# A minibinder against a YCII-related protein

The target was a YCII-related domain-containing protein from the leotiomyceta fungi. Its binding site lay mainly along helices bearing nonpolar and basic side chains, with neighbouring strands and loops completing the surface.

Target sequence: MSLTRSTRQAYLQLARTLKYPSNLSKGRNVSAVDTPVKHEWIVILPDSEGALERRNKARPDHLKALIPRVAAGFWTFGGAVLEETEAPGEYLKVKGSVMLALAESKEQVLQALREDIFHTAGVWDWDKVQVLPFKTGIRKPL

Starting binder sequence: DDDEEVEELLELIYEFFYENVKNGNSDIDFDEVMKALERLLKVAEKEGQDEAAEIVRDLIRFMQFF

Computed backbone of the complex, before any changes:
Amino acid sequence: MSLTRSTRQAYLQLARTLKYPSNLSKGRNVSAVDTPVKHEWIVILPDSEGALERRNKARPDHLKALIPRVAAGFWTFGGAVLEETEAPGEYLKVKGSVMLALAESKEQVLQALREDIFHTAGVWDWDKVQVLPFKTGIRKPL
Amino acid sequence: DDDEEVEELLELIYEFFYENVKNGNSDIDFDEVMKALERLLKVAEKEGQDEAAEIVRDLIRFMQFF
Repeated sequence: MSLTRSTRQAYLQLARTLKYPSNLSKGRNVSAVDTPVKHEWIVILPDSEGALERRNKARPDHLKALIPRVAAGFWTFGGAVLEETEAPGEYLKVKGSVMLALAESKEQVLQALREDIFHTAGVWDWDKVQVLPFKTGIRKPL
Repeated sequence: DDDEEVEELLELIYEFFYENVKNGNSDIDFDEVMKALERLLKVAEKEGQDEAAEIVRDLIRFMQFF
């Protein structure tokens, strides 16, 4: 029951497509009118108290809305902040999000966050949101 | 046939992402995509396909953590 060469190539094709979903986008929808300067932003999003079940329920819609922005290169990094380190076989106890954005302004980042179901469903604690200018120094794949 | 199952699962996952990139949504169920990824991981691990298994783990991580 070993995988064929064609199947192994299909795994690799999937990986390249999904790791860099910009290959699925027909355009990098970047206006050239004013040659916009983009800056890096670190985005720190603690969850509201008791948000874990709301986060889990909203995650499918969050991911569906997130994917086009990832593909467009707006979100360049993202992950979940955990209550504790992962243990095998255990459900992750997520308590927030951290992302890096590439955007012209802090307001563009804030607007993207306001449009996210994690904001509208009260997953993220909006009083504690931080959007800060950032400069990436080291970046390695996992 | 494991090869045929893997091809169907990969197609499902590809269409989910493609539709979300193109349309900002997909009719493909999130839980079905998760089950497909978990099945692909088990197959890749059983077949000793370490690179494929890492790719699938990364996709599961994306789908679960974000």

The binder had 66 residues and three helices. V6, L10, L40, A52 and V56 gathered around target Y11, while F16, F17, N20 and F62 met target I67. The tail, F65 and F66, reached target L92, G78 and G79. All structures and binding outcomes were computed, not measured.

## E7→S/F62→H

After E7→S/F62→H, the binder was predicted to hold the target more loosely than the starting design did. E7, in helix 1, had only grazed target S6 and T7, but F62, in helix 3, had rested against target L63, L66 and I67. Polar histidine may have suited that hydrophobic patch poorly, although no reliable pose emerged to confirm this.

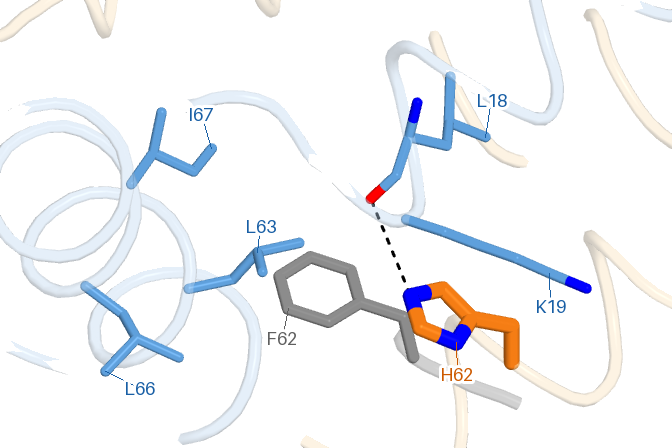
F62→H near target L63, L66 and I67, with the old side chain gray, the new one orange and target residues blue. In every panel, a dashed line is a polar contact in that particular model; some don't hold up in repeat predictions, and the text doesn't count them.

## E7→A/S26→G/F65→M

E7→A/S26→G/F65→M produced weaker predicted binding. Besides removing the charge at position 7, it altered two loop residues: S26, whose backbone had hydrogen-bonded to target K64, and F65, which had leaned on target L92. Added flexibility may have loosened both contacts, but the complex was too uncertain to tell.

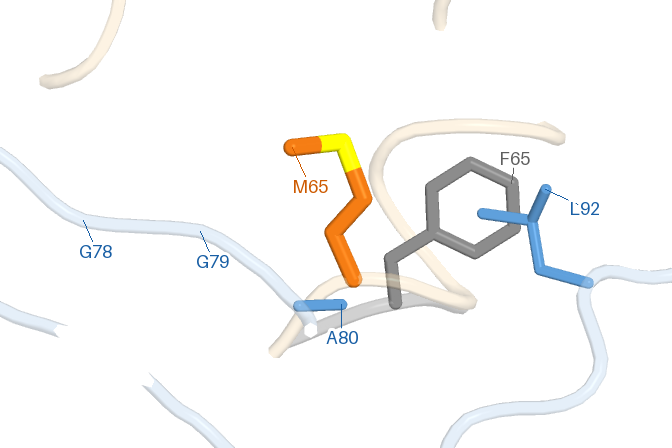
F65→M beside target A80 and L92.

## V6→L/E47→Q

The affinity of V6→L/E47→Q was estimated to be close to that of the starting design, which was retained. In helix 1, V6 had nestled against target T7 and Y11, whereas leucine only brushed target L3 and T7. In helix 2, glutamine kept glutamate's contact with target L3, suggesting that this contact needed no charge.

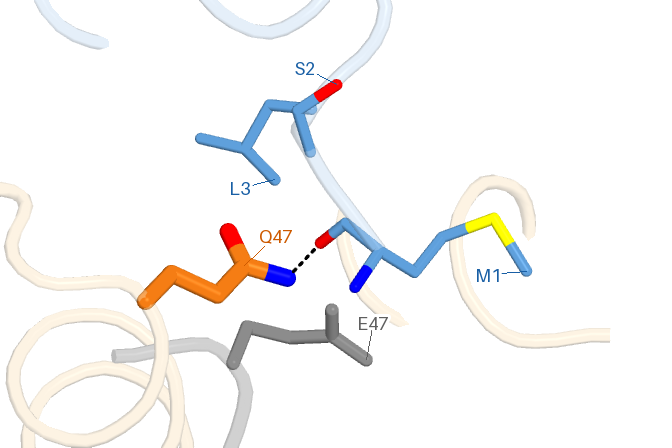
E47→Q beside target M1, S2 and L3.

## D3→E/N20→I/A52→V

Computationally, D3→E/N20→I/A52→V bound more favorably than the starting sequence and became the working design. In helix 1, the longer E3 gained a hydrogen bond to target T4, and nonpolar I20 added target P68 to its contacts with target K64 and I67. V52, in helix 3, stayed against target Y11. Elsewhere, binder N25 hydrogen-bonded to target K64 and binder E51 formed a salt bridge with target R8. Any of these changes could have contributed.

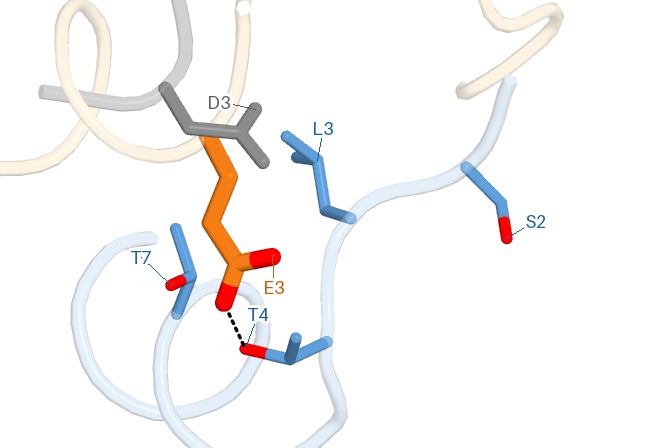
D3→E near target L3, T4 and T7.

## E3→S/L10→Y/F62→V

With E3→S/L10→Y/F62→V, the modelled grip was looser than the working design's, and the binder could not be placed with confidence. Serine may have been too short to keep the bond to target T4, and valine too small to cover target L63, L66 and I67. Tyrosine introduced a bulky ring where L10, in helix 1, had met target T7 and Y11.

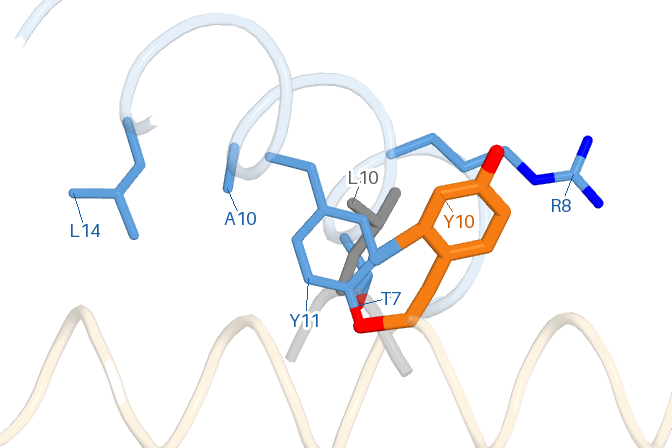
L10→Y near target T7, Y11 and L14.

## E3→D/L10→H

E3→D/L10→H gave much weaker predicted binding and no dependable pose. Aspartate had been compatible with docking in the starting design, so suspicion fell more on histidine, a polar ring replacing leucine against target Y11. Shortening E3 might also have cost its hydrogen bond to target T4.

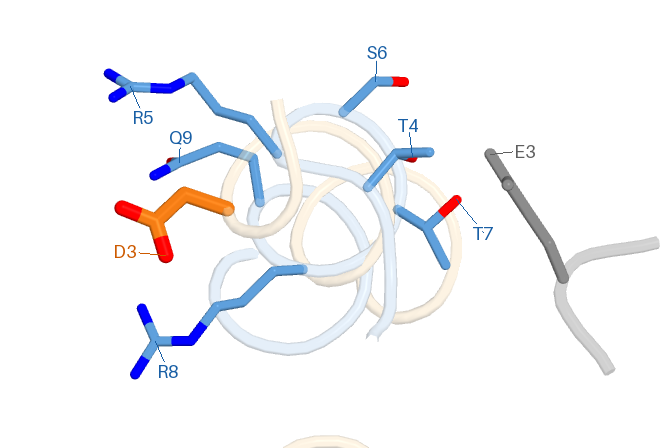
E3→D near target T4, T7 and R8, with the variant laid onto the earlier design's pose.

## Y14→V/E51→Y/F65→K

Estimated affinity for Y14→V/E51→Y/F65→K was far below that of the working design. Y14, in helix 1, had only skimmed target L14, but E51, in helix 3, had paired with target R8, and F65 had covered target L92. Losing an acid and adding a lysine plausibly suited this basic site badly, though the new contacts remained unresolved.

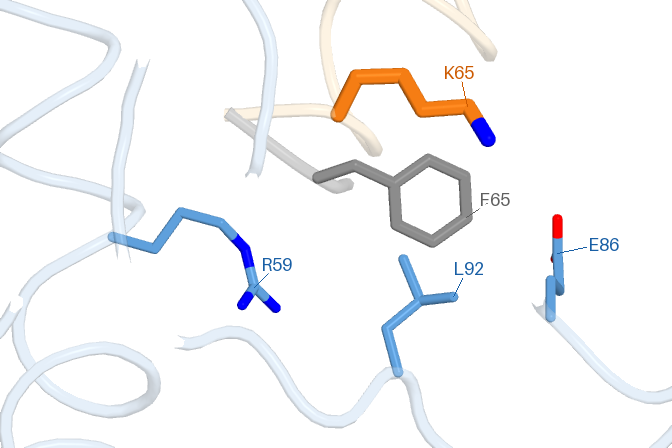
F65→K near target R59, E86 and L92.

## E7→W/G24→L

In the calculations, E7→W/G24→L compared very unfavorably with the working design and yielded no trustworthy pose. E7 had made only glancing contact with target T7, as had loop residue G24 with target K64, so the old contacts explained little. The larger side chains may have crowded the interface or strained the loop.

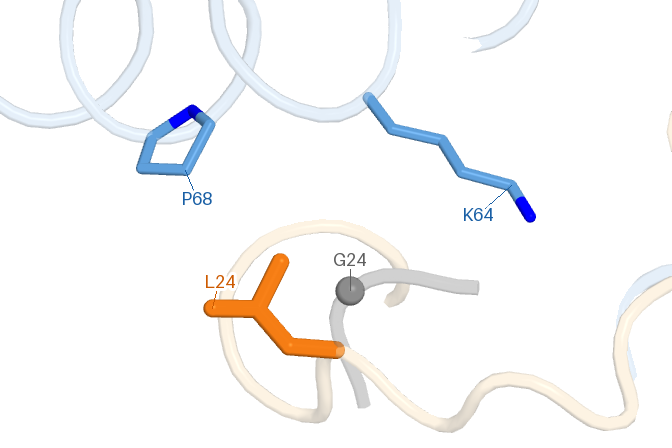
G24→L beside target K64 and P68.

## I55→G/F62→L/F66→L

After I55→G/F62→L/F66→L, the binder was expected to hold on more tightly, and all three replacements were carried forward. In helix 3, I55 had pressed on target L12 and A15, whereas glycine scarcely reached target Y11 and A15. L62 kept only target I67. At the binder's terminus, leucine gave up target G79 and M99, but its backbone bonded to target R59 as well as H62.

Binder F65 also gained a backbone-to-backbone hydrogen bond with target strand residue A80, and binder R61 met target L142. Reduced bulk may have let helix 3 and the tail settle better.

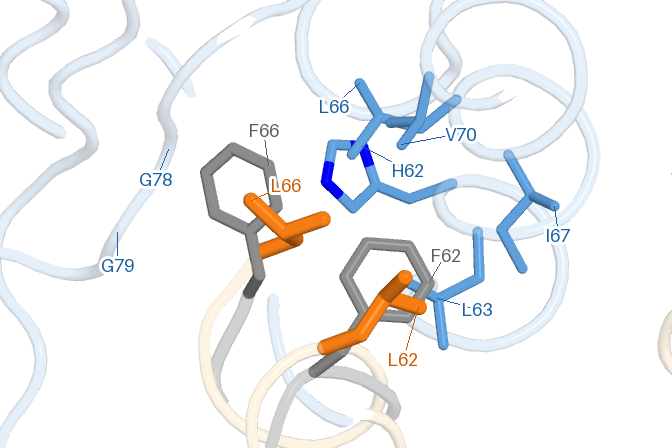
F66→L and F62→L near target H62, L66, I67 and G78.

## L10→M

L10→M alone produced tighter predicted binding and was kept. Leucine had lain against target T7 and Y11; methionine lay against target R8 and Y11. Its flexible, unbranched chain probably fitted this helical surface more readily. Binder E7 also closed on target T7, the V52 backbone bonded to target Y11, and binder L62 reached target L18.

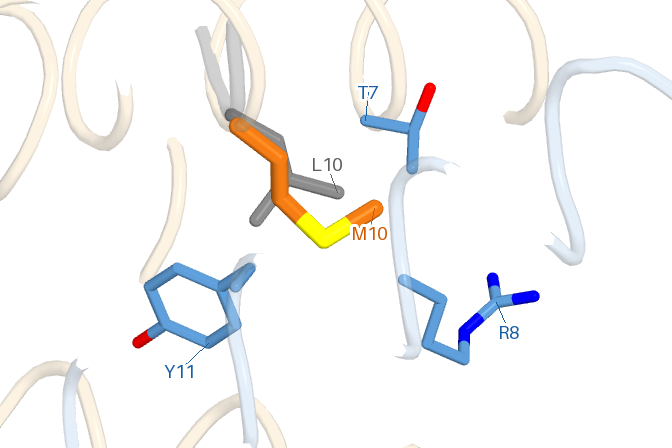
L10→M beside target T7, R8 and Y11.

## M10→W/R61→G/M63→D

The affinity of M10→W/R61→G/M63→D was estimated to be far lower than the working design's, with no credible pose. Tryptophan put a rigid ring where methionine had fitted against target R8 and Y11. In helix 3, glycine removed the side chain touching target L142, and aspartate placed a charge where M63 had grazed target R59 and L63. Each was a plausible liability.

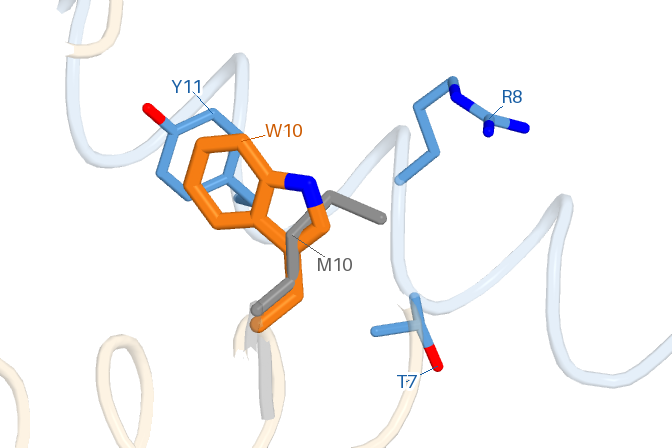
M10→W near target T7, R8 and Y11, with the variant superimposed on the earlier design's pose.

## F17→L/N25→G/L62→I

Computationally, F17→L/N25→G/L62→I bound much less favorably than the working design. F17, in helix 1, had spanned target L14, L18 and I67, but leucine reached only the first. I62 kept target L18 and also lost target I67, while loop residue G25 still bonded to target K64 through its backbone. Poorer burial of target I67 was a likely cause.

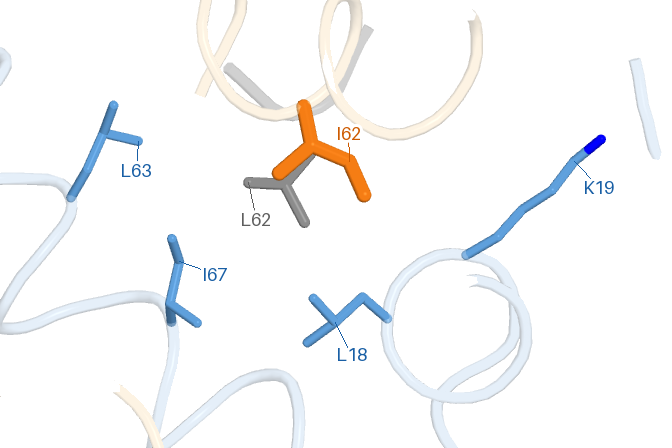
L62→I near target L18, L63 and I67.

## E7→L/G55→W/Q64→F

Following E7→L/G55→W/Q64→F, the predicted hold was far looser than the working design's. Leucine lost E7's hydrogen bond to target T4, and F64, in helix 3, traded a backbone bond to target R59 for packing. W55 pressed on target Y11, L14 and A15, and the binder shifted. The tryptophan may have wedged apart closely approaching helices.

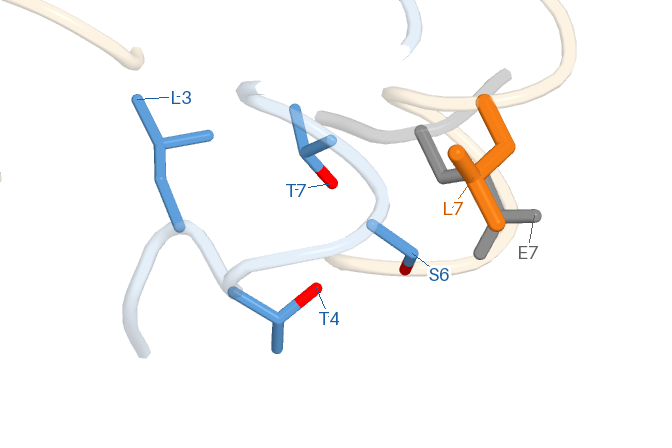
E7→L near target L3, T4, S6 and T7.

## N25→D/V52→N/L62→Y

N25→D/V52→N/L62→Y resulted in weaker modelled binding than the working design showed. D25 formed a salt bridge with target K64, and N52 bonded to the backbone of target R8 but lost valine's backbone bond to target Y11. Y62 exchanged target L18 for V70. The binder moved, and E7 lost target T4 and T7, so the new polar contacts apparently failed to compensate for the altered fit.

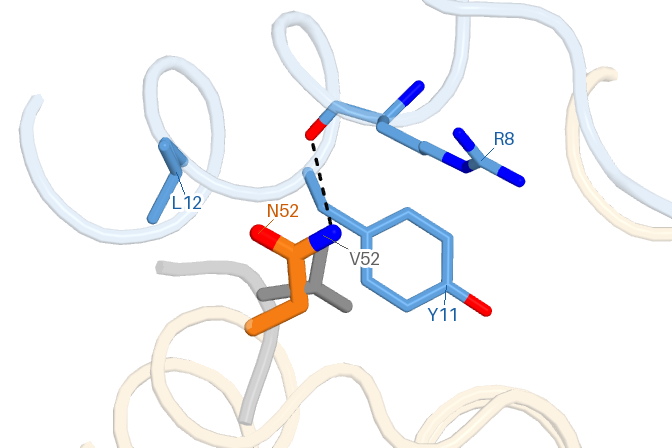
V52→N beside target R8, Y11 and L12.

## Q49→D/L66→N

The Q49→D/L66→N variant had a higher estimated affinity and became the working design. In the loop before helix 3, aspartate turned a hydrogen bond to target R8 into a salt bridge. Terminal N66 stayed against target L66, left target G78 and made a backbone bond to target R59. Binder E51 also paired with target R16. Better charge matching was a reasonable explanation, although neither replacement was tested alone.

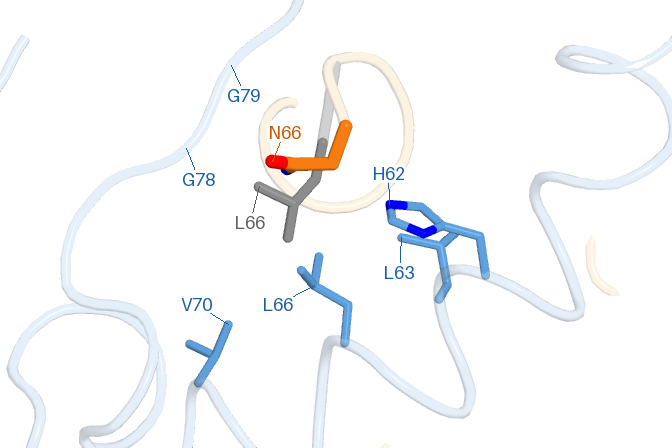
Binder L66→N near target H62, L66 and G78.

## E11→K

In the model, E11→K bound comparably to the working design and was not adopted. Both side chains at this helix 1 position merely brushed target T7, which probably explained why reversing the charge mattered so little.

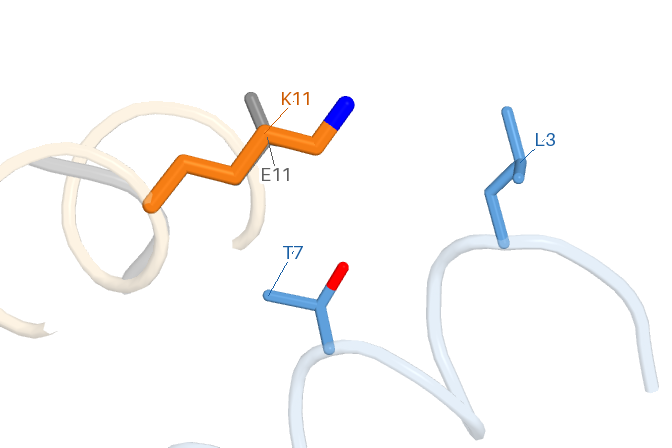
E11→K near target L3 and T7.

## I20→V/V21→I

After I20→V/V21→I, the binder was predicted to hold on about as tightly as the working design, which stayed unchanged. In helix 1, V20 preserved the contacts with target K64, I67 and P68, while I21 touched target I67 in addition to A71. This patch seemed to accept either arrangement of branched nonpolar residues.

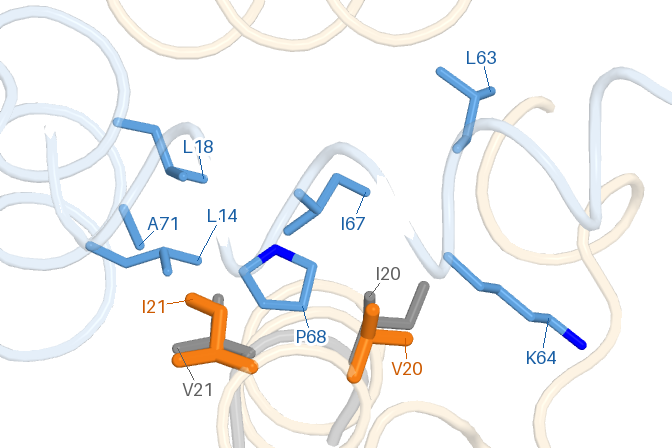
I20→V and V21→I near target K64, I67, P68 and A71.

## E7→Q/F30→V/N66→Y

E7→Q/F30→V/N66→Y led to much weaker computed binding than the working design's. Q7 kept target T7 but lost target L3, and V30, in helix 2, kept target P60 but lost target L63. Y66 left target L66, its backbone bonding to target R55 instead of R59. Packing thinned at all three positions, so the cost may have been shared.

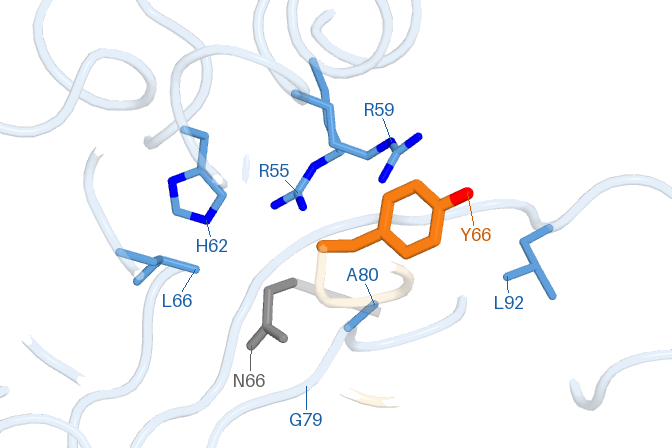
N66→Y near target R55, R59 and L66.

## I20→L/G55→V/N66→W

The affinity of I20→L/G55→V/N66→W was estimated to be far below the working design's. L20 lost target P68, while V55 met target Y11, L12 and A15, and W66 spread over target H62, L63, L66, G78 and G79. Despite that added packing, the binder's backbone bonds from position 52 to target Y11 and from position 66 to target R59 disappeared. Bulk may again have prevented close seating.

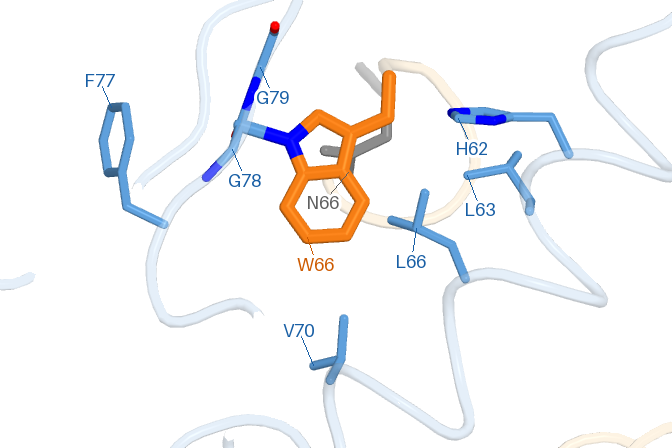
N66→W near target H62, L63, L66, G78 and G79.

## The resulting design

The best design was the one obtained with Q49→D/L66→N, and its predicted binding far surpassed that of the start. In full, it carried D3→E/L10→M/N20→I/Q49→D/A52→V/I55→G/F62→L/F66→N, and its interface was modelled with confidence.

Final binder sequence: DDEEEVEELMELIYEFFYEIVKNGNSDIDFDEVMKALERLLKVAEKEGDDEVAEGVRDLIRLMQFN

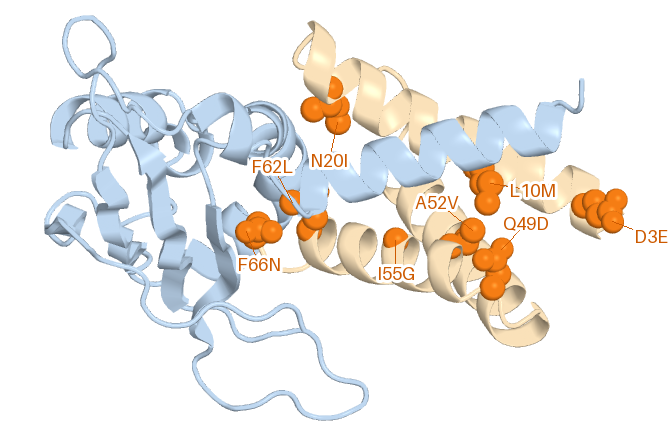
The final complex, with the target pale blue, the binder pale orange and side chains differing from the start as orange spheres.

## What the target favored

The predictions favored a nonpolar core of well-fitted side chains. Binder M10, L40 and V52 surrounded target Y11; binder F17, I20 and L62 covered target I67; and binder F30 and F65 lay on target L63 and L92, respectively. Around that core they favored acids facing basic residues: binder D49 and E51 at target R8, E51 also at target R16, and E54 and D58 at target K19. Binder N25 bonded to target K64, and the tail's backbone to target R59 and A80.

More contact was not always better: the preferred design had glycine at binder position 55, leucine at 62 and asparagine at 66. Predicted binding fell in variants that introduced rings at 10 or 66, restored bulk at 55, shrank F17 or F30, or replaced E7 or F65. Those cautions all came from combined replacements, and methionine at position 10 was the only gain isolated to a single change.